Client: The target is DNA polymerase III subunit chi: MTELLFYHLQRRPLESVLPPILEKSLARGWRVVVQASSDERVDALDAHLWTYRDDGFLPHGTDRDGLAAEHPVVLTVRDHNPNGAVVRVLVERAPVPADAATYQRIVVMFDGEDDEAVAAARVTWREKKAEGFEVTYWQCDETGRWQKRG

The starting minibinder is: MSEEEREREDREYREILKEVAEILREKLEELRENADEENRKRIDWLLRQIDYQVRSPKKAEKPVKKAIDILLNFYEKVERKQ

Predicted complex (target, then binder):
Amino acid sequence: MTELLFYHLQRRPLESVLPPILEKSLARGWRVVVQASSDERVDALDAHLWTYRDDGFLPHGTDRDGLAAEHPVVLTVRDHNPNGAVVRVLVERAPVPADAATYQRIVVMFDGEDDEAVAAARVTWREKKAEGFEVTYWQCDETGRWQKRG
Amino acid sequence: MSEEEREREDREYREILKEVAEILREKLEELRENADEENRKRIDWLLRQIDYQVRSPKKAEKPVKKAIDILLNFYEKVERKQ
Repeated sequence: MTELLFYHLQRRPLESVLPPILEKSLARGWRVVVQASSDERVDALDAHLWTYRDDGFLPHGTDRDGLAAEHPVVLTVRDHNPNGAVVRVLVERAPVPADAATYQRIVVMFDGEDDEAVAAARVTWREKKAEGFEVTYWQCDETGRWQKRG
Repeated sequence: MSEEEREREDREYREILKEVAEILREKLEELRENADEENRKRIDWLLRQIDYQVRSPKKAEKPVKKAIDILLNFYEKVERKQ
């Protein structure tokens, strides 16, 4: 059963939340595709995933480097799955794909300070819950701890 | 600079990068032998990126820089223990 995880980003930037999620997926032997809405975001995340740790790295590439099938994590703006990922991470309002049910897990990350993004994510949450997906909604409390809201 | 000079400098730069990559490979393989299985897989992946992309210096820049950072971090820890 495909899980949809909604991350309401508040007080925590995407750059601090994404790497731990990717690390957990890789620890389970799962490949990941991360879809963003702009090449600028893909390039920024690519650079970040090389540098967020001094003593380590996440193995990753973009779909433009010609080696997508070799990467445990692929960053893309396109609605495709070039590395056989079973986890799909959606950032910057990238849409839930039509083939969502083929994934083990879909992670929807959205800016909690953007009212339109929050509204859109909550609509998607309700729609996917009604379609029978197993959905979980996470939001940080005032101390920065993740709380399950639905 | 002429296009011919640019091409020659690019070839010379690729040759230097290839030599640097061989040195990094040797040191990373030493680190790999003492790593746990997950880190061995990541080092193997990193080595493949360096090998595959050495023909394109810009594509090799980030894997090479990361390899250097990892090795420097390791040797700094060794120096502190001495």

How does it sit?

Consultant: Its second and third helices cover target Trp50 and Phe57, using Trp45, Leu46, Pro63, Lys66 and Ile70. Acidic target residues border this patch. All structures and binding effects here are computed estimates, which experiments would have to confirm.

Client: Binder Gln53 touches target Leu67, Lys62 meets target Asp46 and Trp50, Ile70 touches target Phe57, and Lys77 grazes target Asp55. Do Gln53→Phe, Lys62→Trp, Ile70→Ser and Lys77→Tyr together tighten or loosen binding?

Consultant: They loosen it greatly, by prediction. No reliable pose emerges, and no single mutation can be blamed.

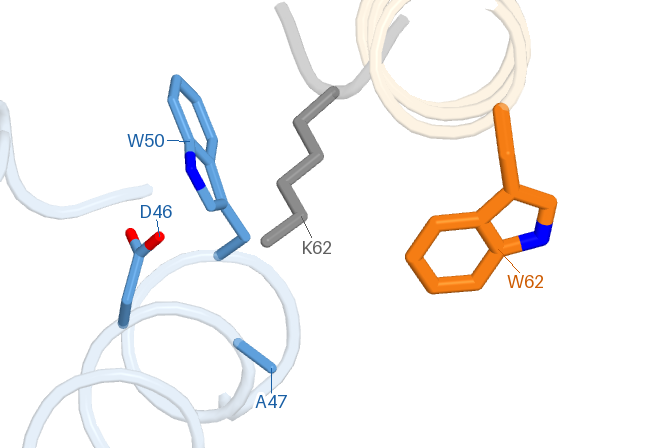
Lys62→Trp overlaid on the parent's pose near target Asp46 and Trp50, with the old side chain gray, the new orange and the target blue. Only one of the repeated predictions is pictured each time, with dashes for its possible hydrogen bonds; some don't hold up in repeat predictions, and the text doesn't count them.

Client: Is Lys62→Gln, removing the third helix's salt bridge to target Asp46, deleterious?

Consultant: No, it is predicted to be advantageous, and this mutant becomes the parent. Glutamine still rests against target Trp50; the contacts don't explain the gain.

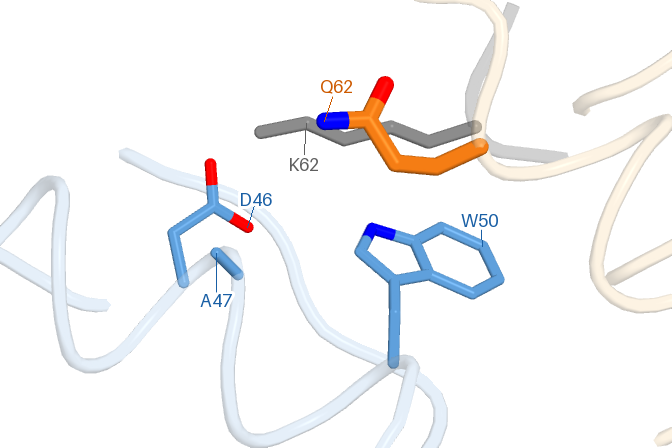
Lys62→Gln beside target Asp46, Ala47 and Trp50.

Client: Binder Arg42 touches target Phe57 and Pro59 and pairs with target Glu23, near target Arg53. Asp69 grazes target Asp54, while loop residues Gln53 and Val54 currently lack steady contacts. How would binding shift with Arg42→Lys, Gln53→Pro, Val54→Asn and Asp69→Gln?

Consultant: It is predicted to strengthen greatly, and all four carry forward. Lys42 loses the salt bridge but keeps a hydrogen bond to target Phe57's backbone. Gln69 bonds to target Asp54, Tyr52 to target Asp65's backbone, and Lys59 pairs with target Asp43 and Asp46. Less like-charge repulsion at 42 and 69 may contribute.

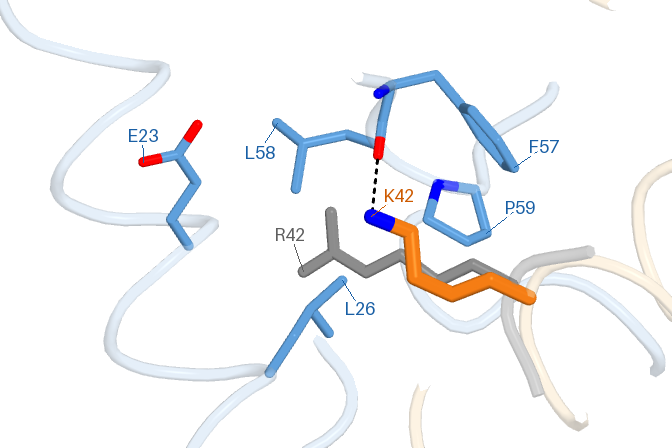
Arg42→Lys beside target Glu23, Phe57 and Pro59.

Client: Binder Leu46, Pro63 and Lys66 touch target Trp50, and Arg48 pairs with target Glu70. Do Leu46→Asp, Arg48→Leu, Pro63→Ser and Lys66→Pro tend to improve or spoil binding?

Consultant: They spoil predicted binding badly, leaving no credible pose. A buried charge and a mid-helix proline are both plausible causes.

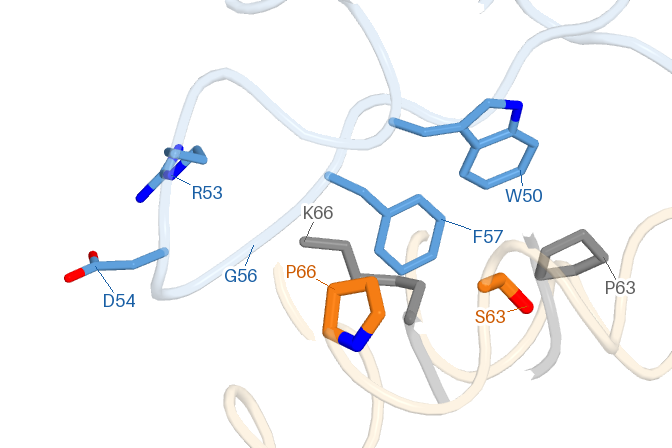
Lys66→Pro and Pro63→Ser near target Trp50, Arg53 and Phe57.

Client: Binder Ile50, in the second helix, has no steady target contact. With Ile50→Leu, is binding tightened or loosened?

Consultant: Seemingly neither, as modelled, so the parent stays. Leucine doesn't engage the target either.

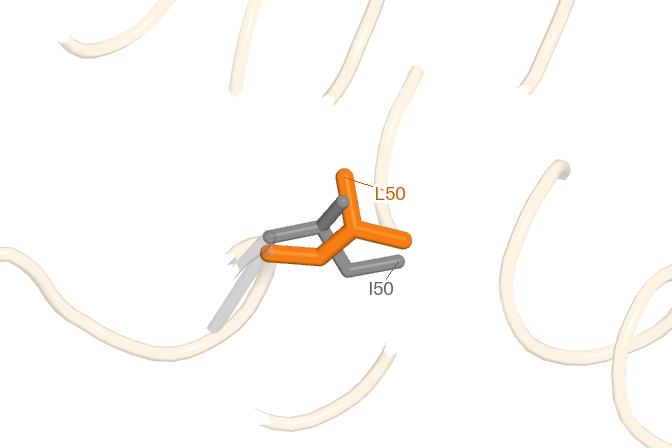
Ile50→Leu, with no target residue close enough to draw.

Client: Is Asp36→Ser, in a binder loop outside the interface, deleterious?

Consultant: No, it is predicted to be neutral and isn't kept. Serine likewise finds no partner.

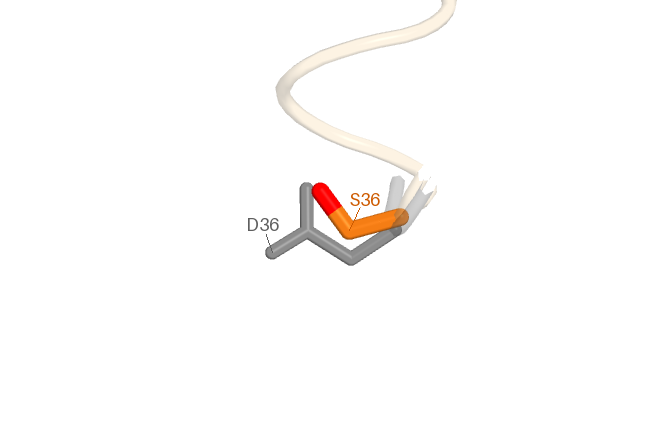
Asp36→Ser, with no target residue within drawing range.

Client: Binder Gln62 hydrogen-bonds to target Trp50, while Pro57 makes no lasting contact. How would binding shift with Pro57→Thr and Gln62→Arg?

Consultant: It is expected to strengthen, giving a new parent. Thr57 stays unengaged, while Arg62 lies against target Ala47 and Trp50 and takes over binder Lys59's salt bridge to target Asp46. Arginine plausibly suits an acid beside an aromatic ring, though this pair doesn't isolate it.

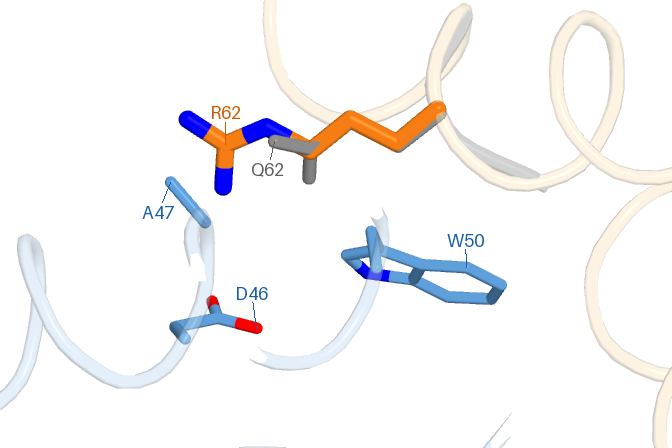
Gln62→Arg beside target Asp46, Ala47 and Trp50.

Client: Binder Leu46 nestles against target Trp50 and Phe57. Does Leu46→Glu improve or spoil binding?

Consultant: It spoils it severely in the prediction, with no dependable pose. Burying a carboxylate against those rings probably costs too much.

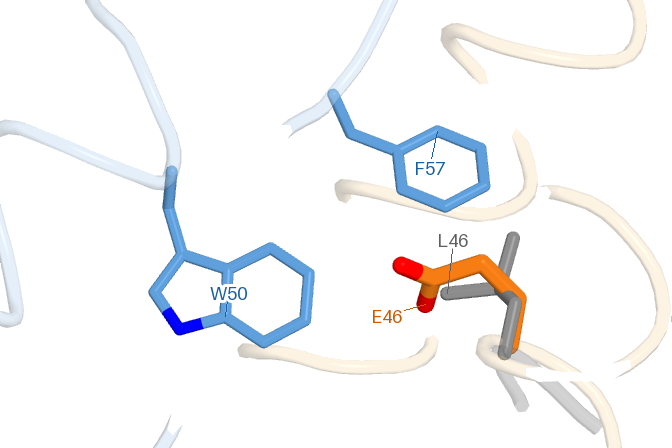
Leu46→Glu overlaid on the parent's pose, by target Trp50 and Phe57.

Client: Binder Trp45 spans target Trp50, Phe57, Pro59, His60 and His71. Lys42 and Gln69 bond to target Phe57 and Asp54 respectively; Ala67 lacks a partner. Do Lys42→Ile, Trp45→Lys, Ala67→Leu and Gln69→Phe tighten or loosen binding?

Consultant: They loosen it sharply, as computed, and no trustworthy pose remains. Losing tryptophan's broad face is one possible cause.

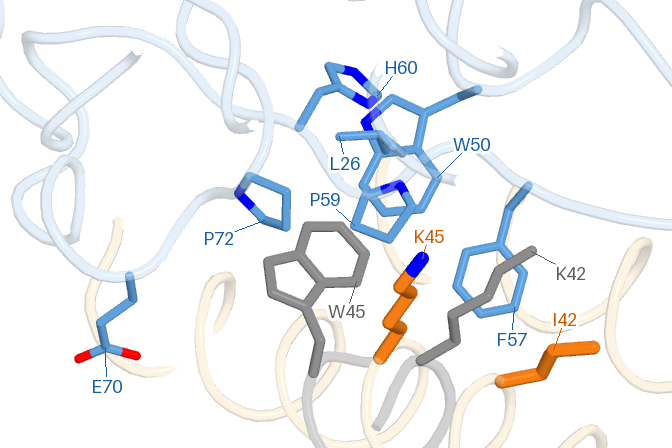
Trp45→Lys and Lys42→Ile overlaid on the parent's pose, near target Trp50, Phe57 and Pro59.

Client: Is Gln69→Leu, giving up the hydrogen bond to target Asp54, deleterious?

Consultant: No, it is neutral by prediction, and the parent stands. Leucine only brushes that aspartate, suggesting the bond is dispensable.

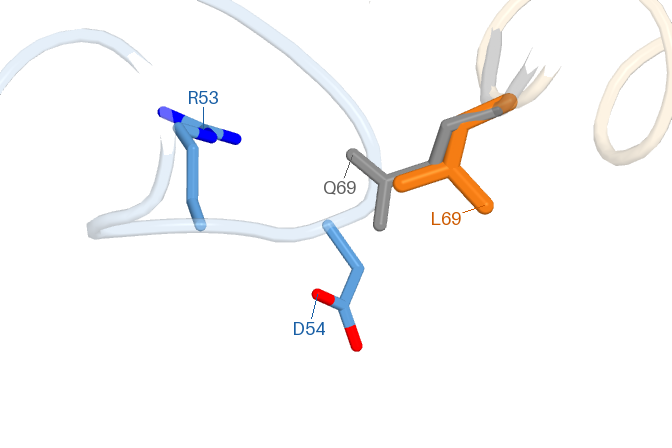
Gln69→Leu beside target Arg53 and Asp54.

Client: Binder loop residue Arg55 skims target Asp65 and Leu67. How would binding shift with Arg55→Ser?

Consultant: Predicted binding hardly shifts, so arginine stays. Serine loses those faint contacts, which apparently matter little.

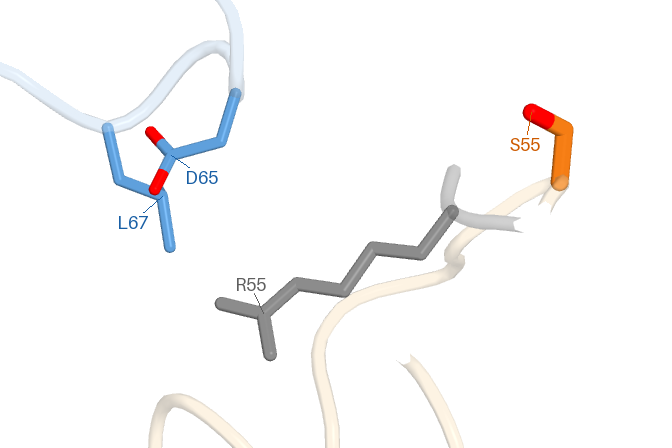
Arg55→Ser near target Asp65 and Leu67.

Client: Binder Lys42 bonds to target Phe57, Arg48 and Arg62 pair with target Glu70 and Asp46, and Glu38 is unengaged. Do Glu38→His, Lys42→Gln, Arg48→Lys and Arg62→Ile improve or spoil binding?

Consultant: They are predicted to spoil it greatly. Lys48 keeps its salt bridge, but Gln42 loses the backbone bond and Ile62 retains only target Trp50. Either loss could matter.

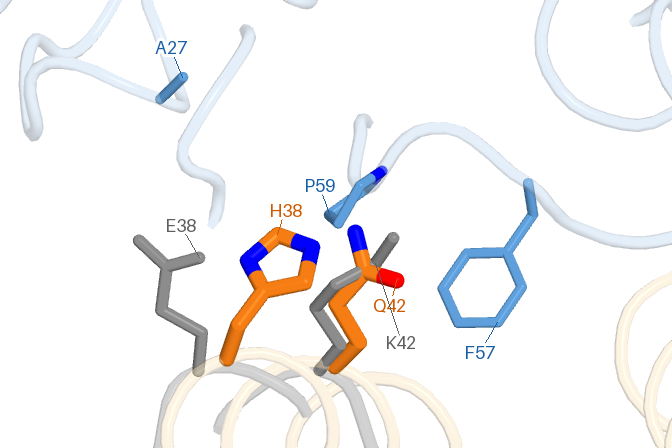
Lys42→Gln and Glu38→His near target Ala27, Phe57 and Pro59.

Client: Beside binder Lys42 and its backbone bond, Ile43 grazes target Phe57. With Lys42→Thr and Ile43→Met, is binding tightened or loosened?

Consultant: Much loosened, as modelled. Thr42 still touches target Phe57 but loses the bond and target Pro59, while Met43 makes no steady contact. Threonine may be too short, though methionine could share the blame.

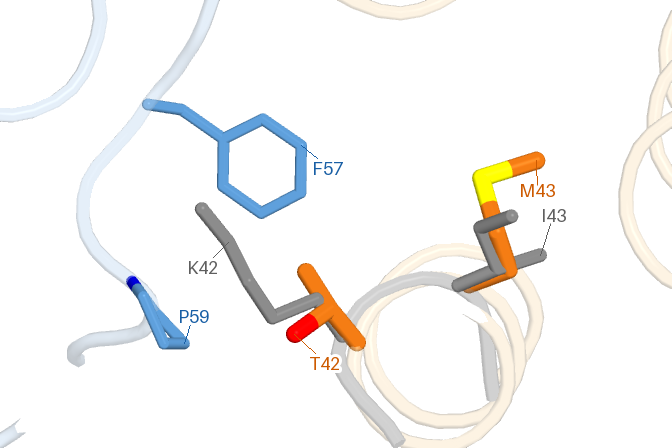
Lys42→Thr and Ile43→Met beside target Phe57 and Pro59.

Client: Binder Leu46 sits against target Trp50 and Phe57, and Gln49 skims target Trp50, Leu67 and His71. Is Leu46→Phe with Gln49→Val deleterious?

Consultant: Yes, strongly so in the prediction. Both keep the same neighbours, so their contacts don't explain it. Phenylalanine may fit less well, or valine may destabilize the helix.

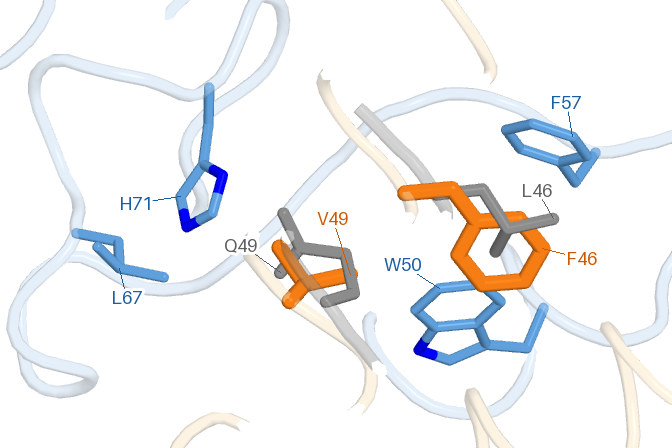
Leu46→Phe and Gln49→Val among target Trp50, Phe57, Leu67 and His71.

Client: Binder Arg62 pairs with target Asp46. How would binding shift with Arg62→His?

Consultant: It is expected to weaken. Histidine still touches target Ala47 and Trp50 but forms no salt bridge. Since lysine has that bridge yet trails glutamine, arginine's shape probably matters alongside its charge.

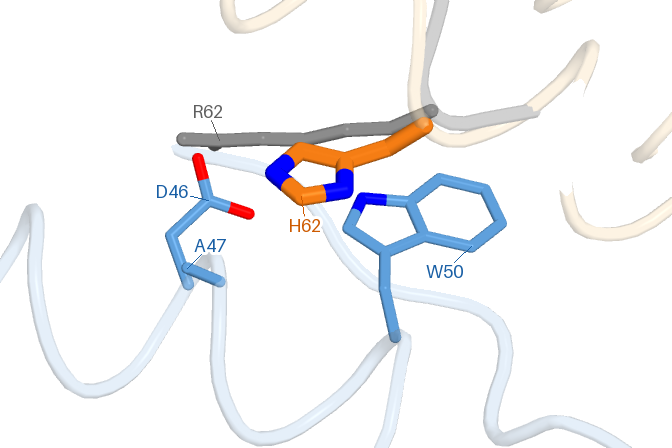
Arg62→His beside target Asp46, Ala47 and Trp50.

Client: Binder Lys42 and Trp45 cover target Phe57 and Pro59, Arg55 skims target Asp65 and Leu67, and Pro63 meets target Trp50. Do Lys42→Ile, Trp45→Met, Arg55→Leu and Pro63→Ala improve or spoil binding?

Consultant: They spoil computed binding badly, with no convincing pose. Several central contacts are altered at once, so the cause is unresolved.

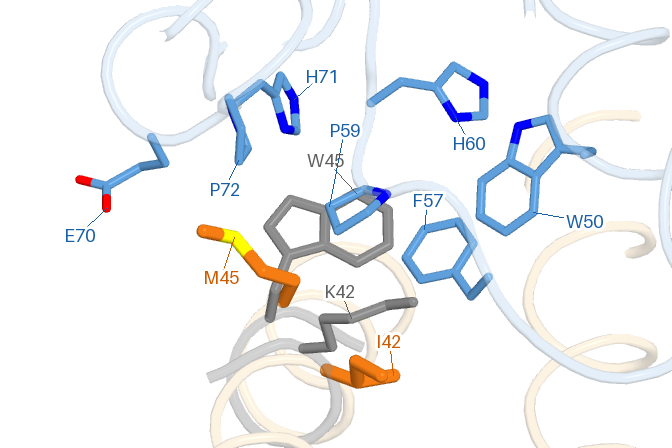
Trp45→Met and Lys42→Ile near target Trp50, Phe57, Pro59 and His71.

Client: Binder Lys66 hydrogen-bonds to the backbone of target Trp50, Arg53 and Gly56, while Arg55 only brushes the target. With Arg55→Lys and Lys66→Arg, is binding tightened or loosened?

Consultant: Greatly loosened, by prediction. Arg66 adds a backbone bond to target Asp54, but binder Gln69 loses that residue and Ile70 loses target Gly56. Position 55 tolerates serine, so the likelier cause is arginine's bulkier head fitting this target loop poorly.

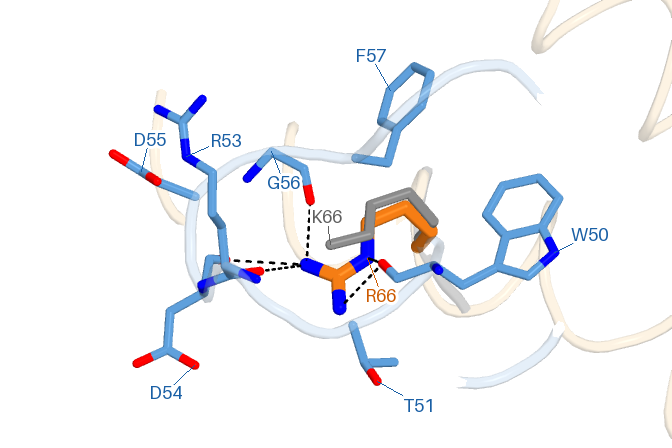
Lys66→Arg beside target Trp50, Arg53, Asp54 and Gly56.

Client: Binder Pro63 leans on target Trp50. Is Pro63→Gly deleterious?

Consultant: Yes, it is predicted to be highly deleterious. Glycine scarcely reaches the ring, and binder Tyr52 loses its bond to target Asp65. Proline probably supplies both nonpolar surface and rigidity.

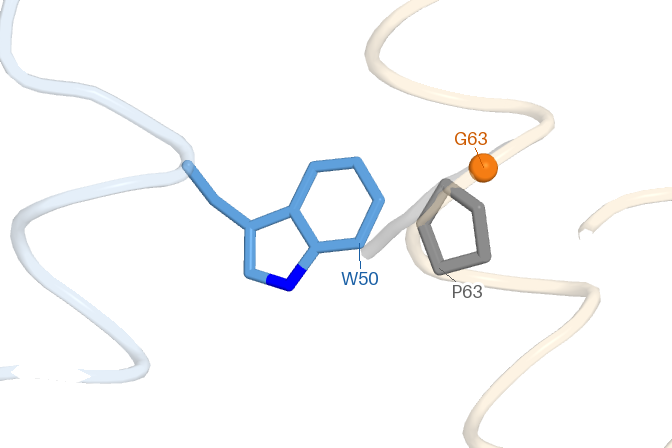
Pro63→Gly beside target Trp50.

Client: Which design comes out best?

Consultant: The one carrying Arg42→Lys, Gln53→Pro, Val54→Asn, Pro57→Thr, Lys62→Arg and Asp69→Gln. It has a confidently modelled interface and is predicted to bind far better than the start.

Its sequence is: MSEEEREREDREYREILKEVAEILREKLEELRENADEENRKKIDWLLRQIDYPNRSTKKAERPVKKAIQILLNFYEKVERKQ

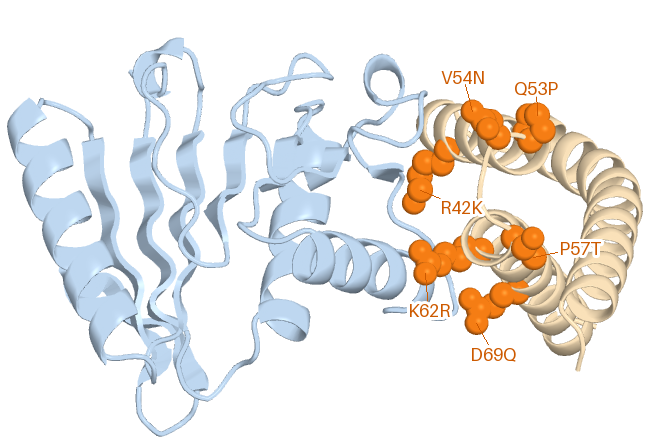
The final complex, with the target pale blue, the binder pale orange and side chains differing from the start as orange spheres.

Client: What does this target want from a binder?

Consultant: The predictions favor close nonpolar cover over target Trp50 and Phe57, from broad Trp45, aliphatic Leu46 and Ile70, and rigid Pro63. They favor lysines at binder positions 42 and 66 to reach the target's backbone, and Arg62 between target Asp46 and Trp50. Around the rim, binder Arg48 and Lys59 meet acids and Tyr52 bonds to backbone, while positions 36, 50, 55 and 69 each tolerate a substitution.

They argue against an acid at 46, glycine at 63 and histidine at 62. Less directly, combined mutations warn against replacing Trp45, shortening Lys42, or enlarging Leu46 or Lys66, even when the new residue looks chemically similar.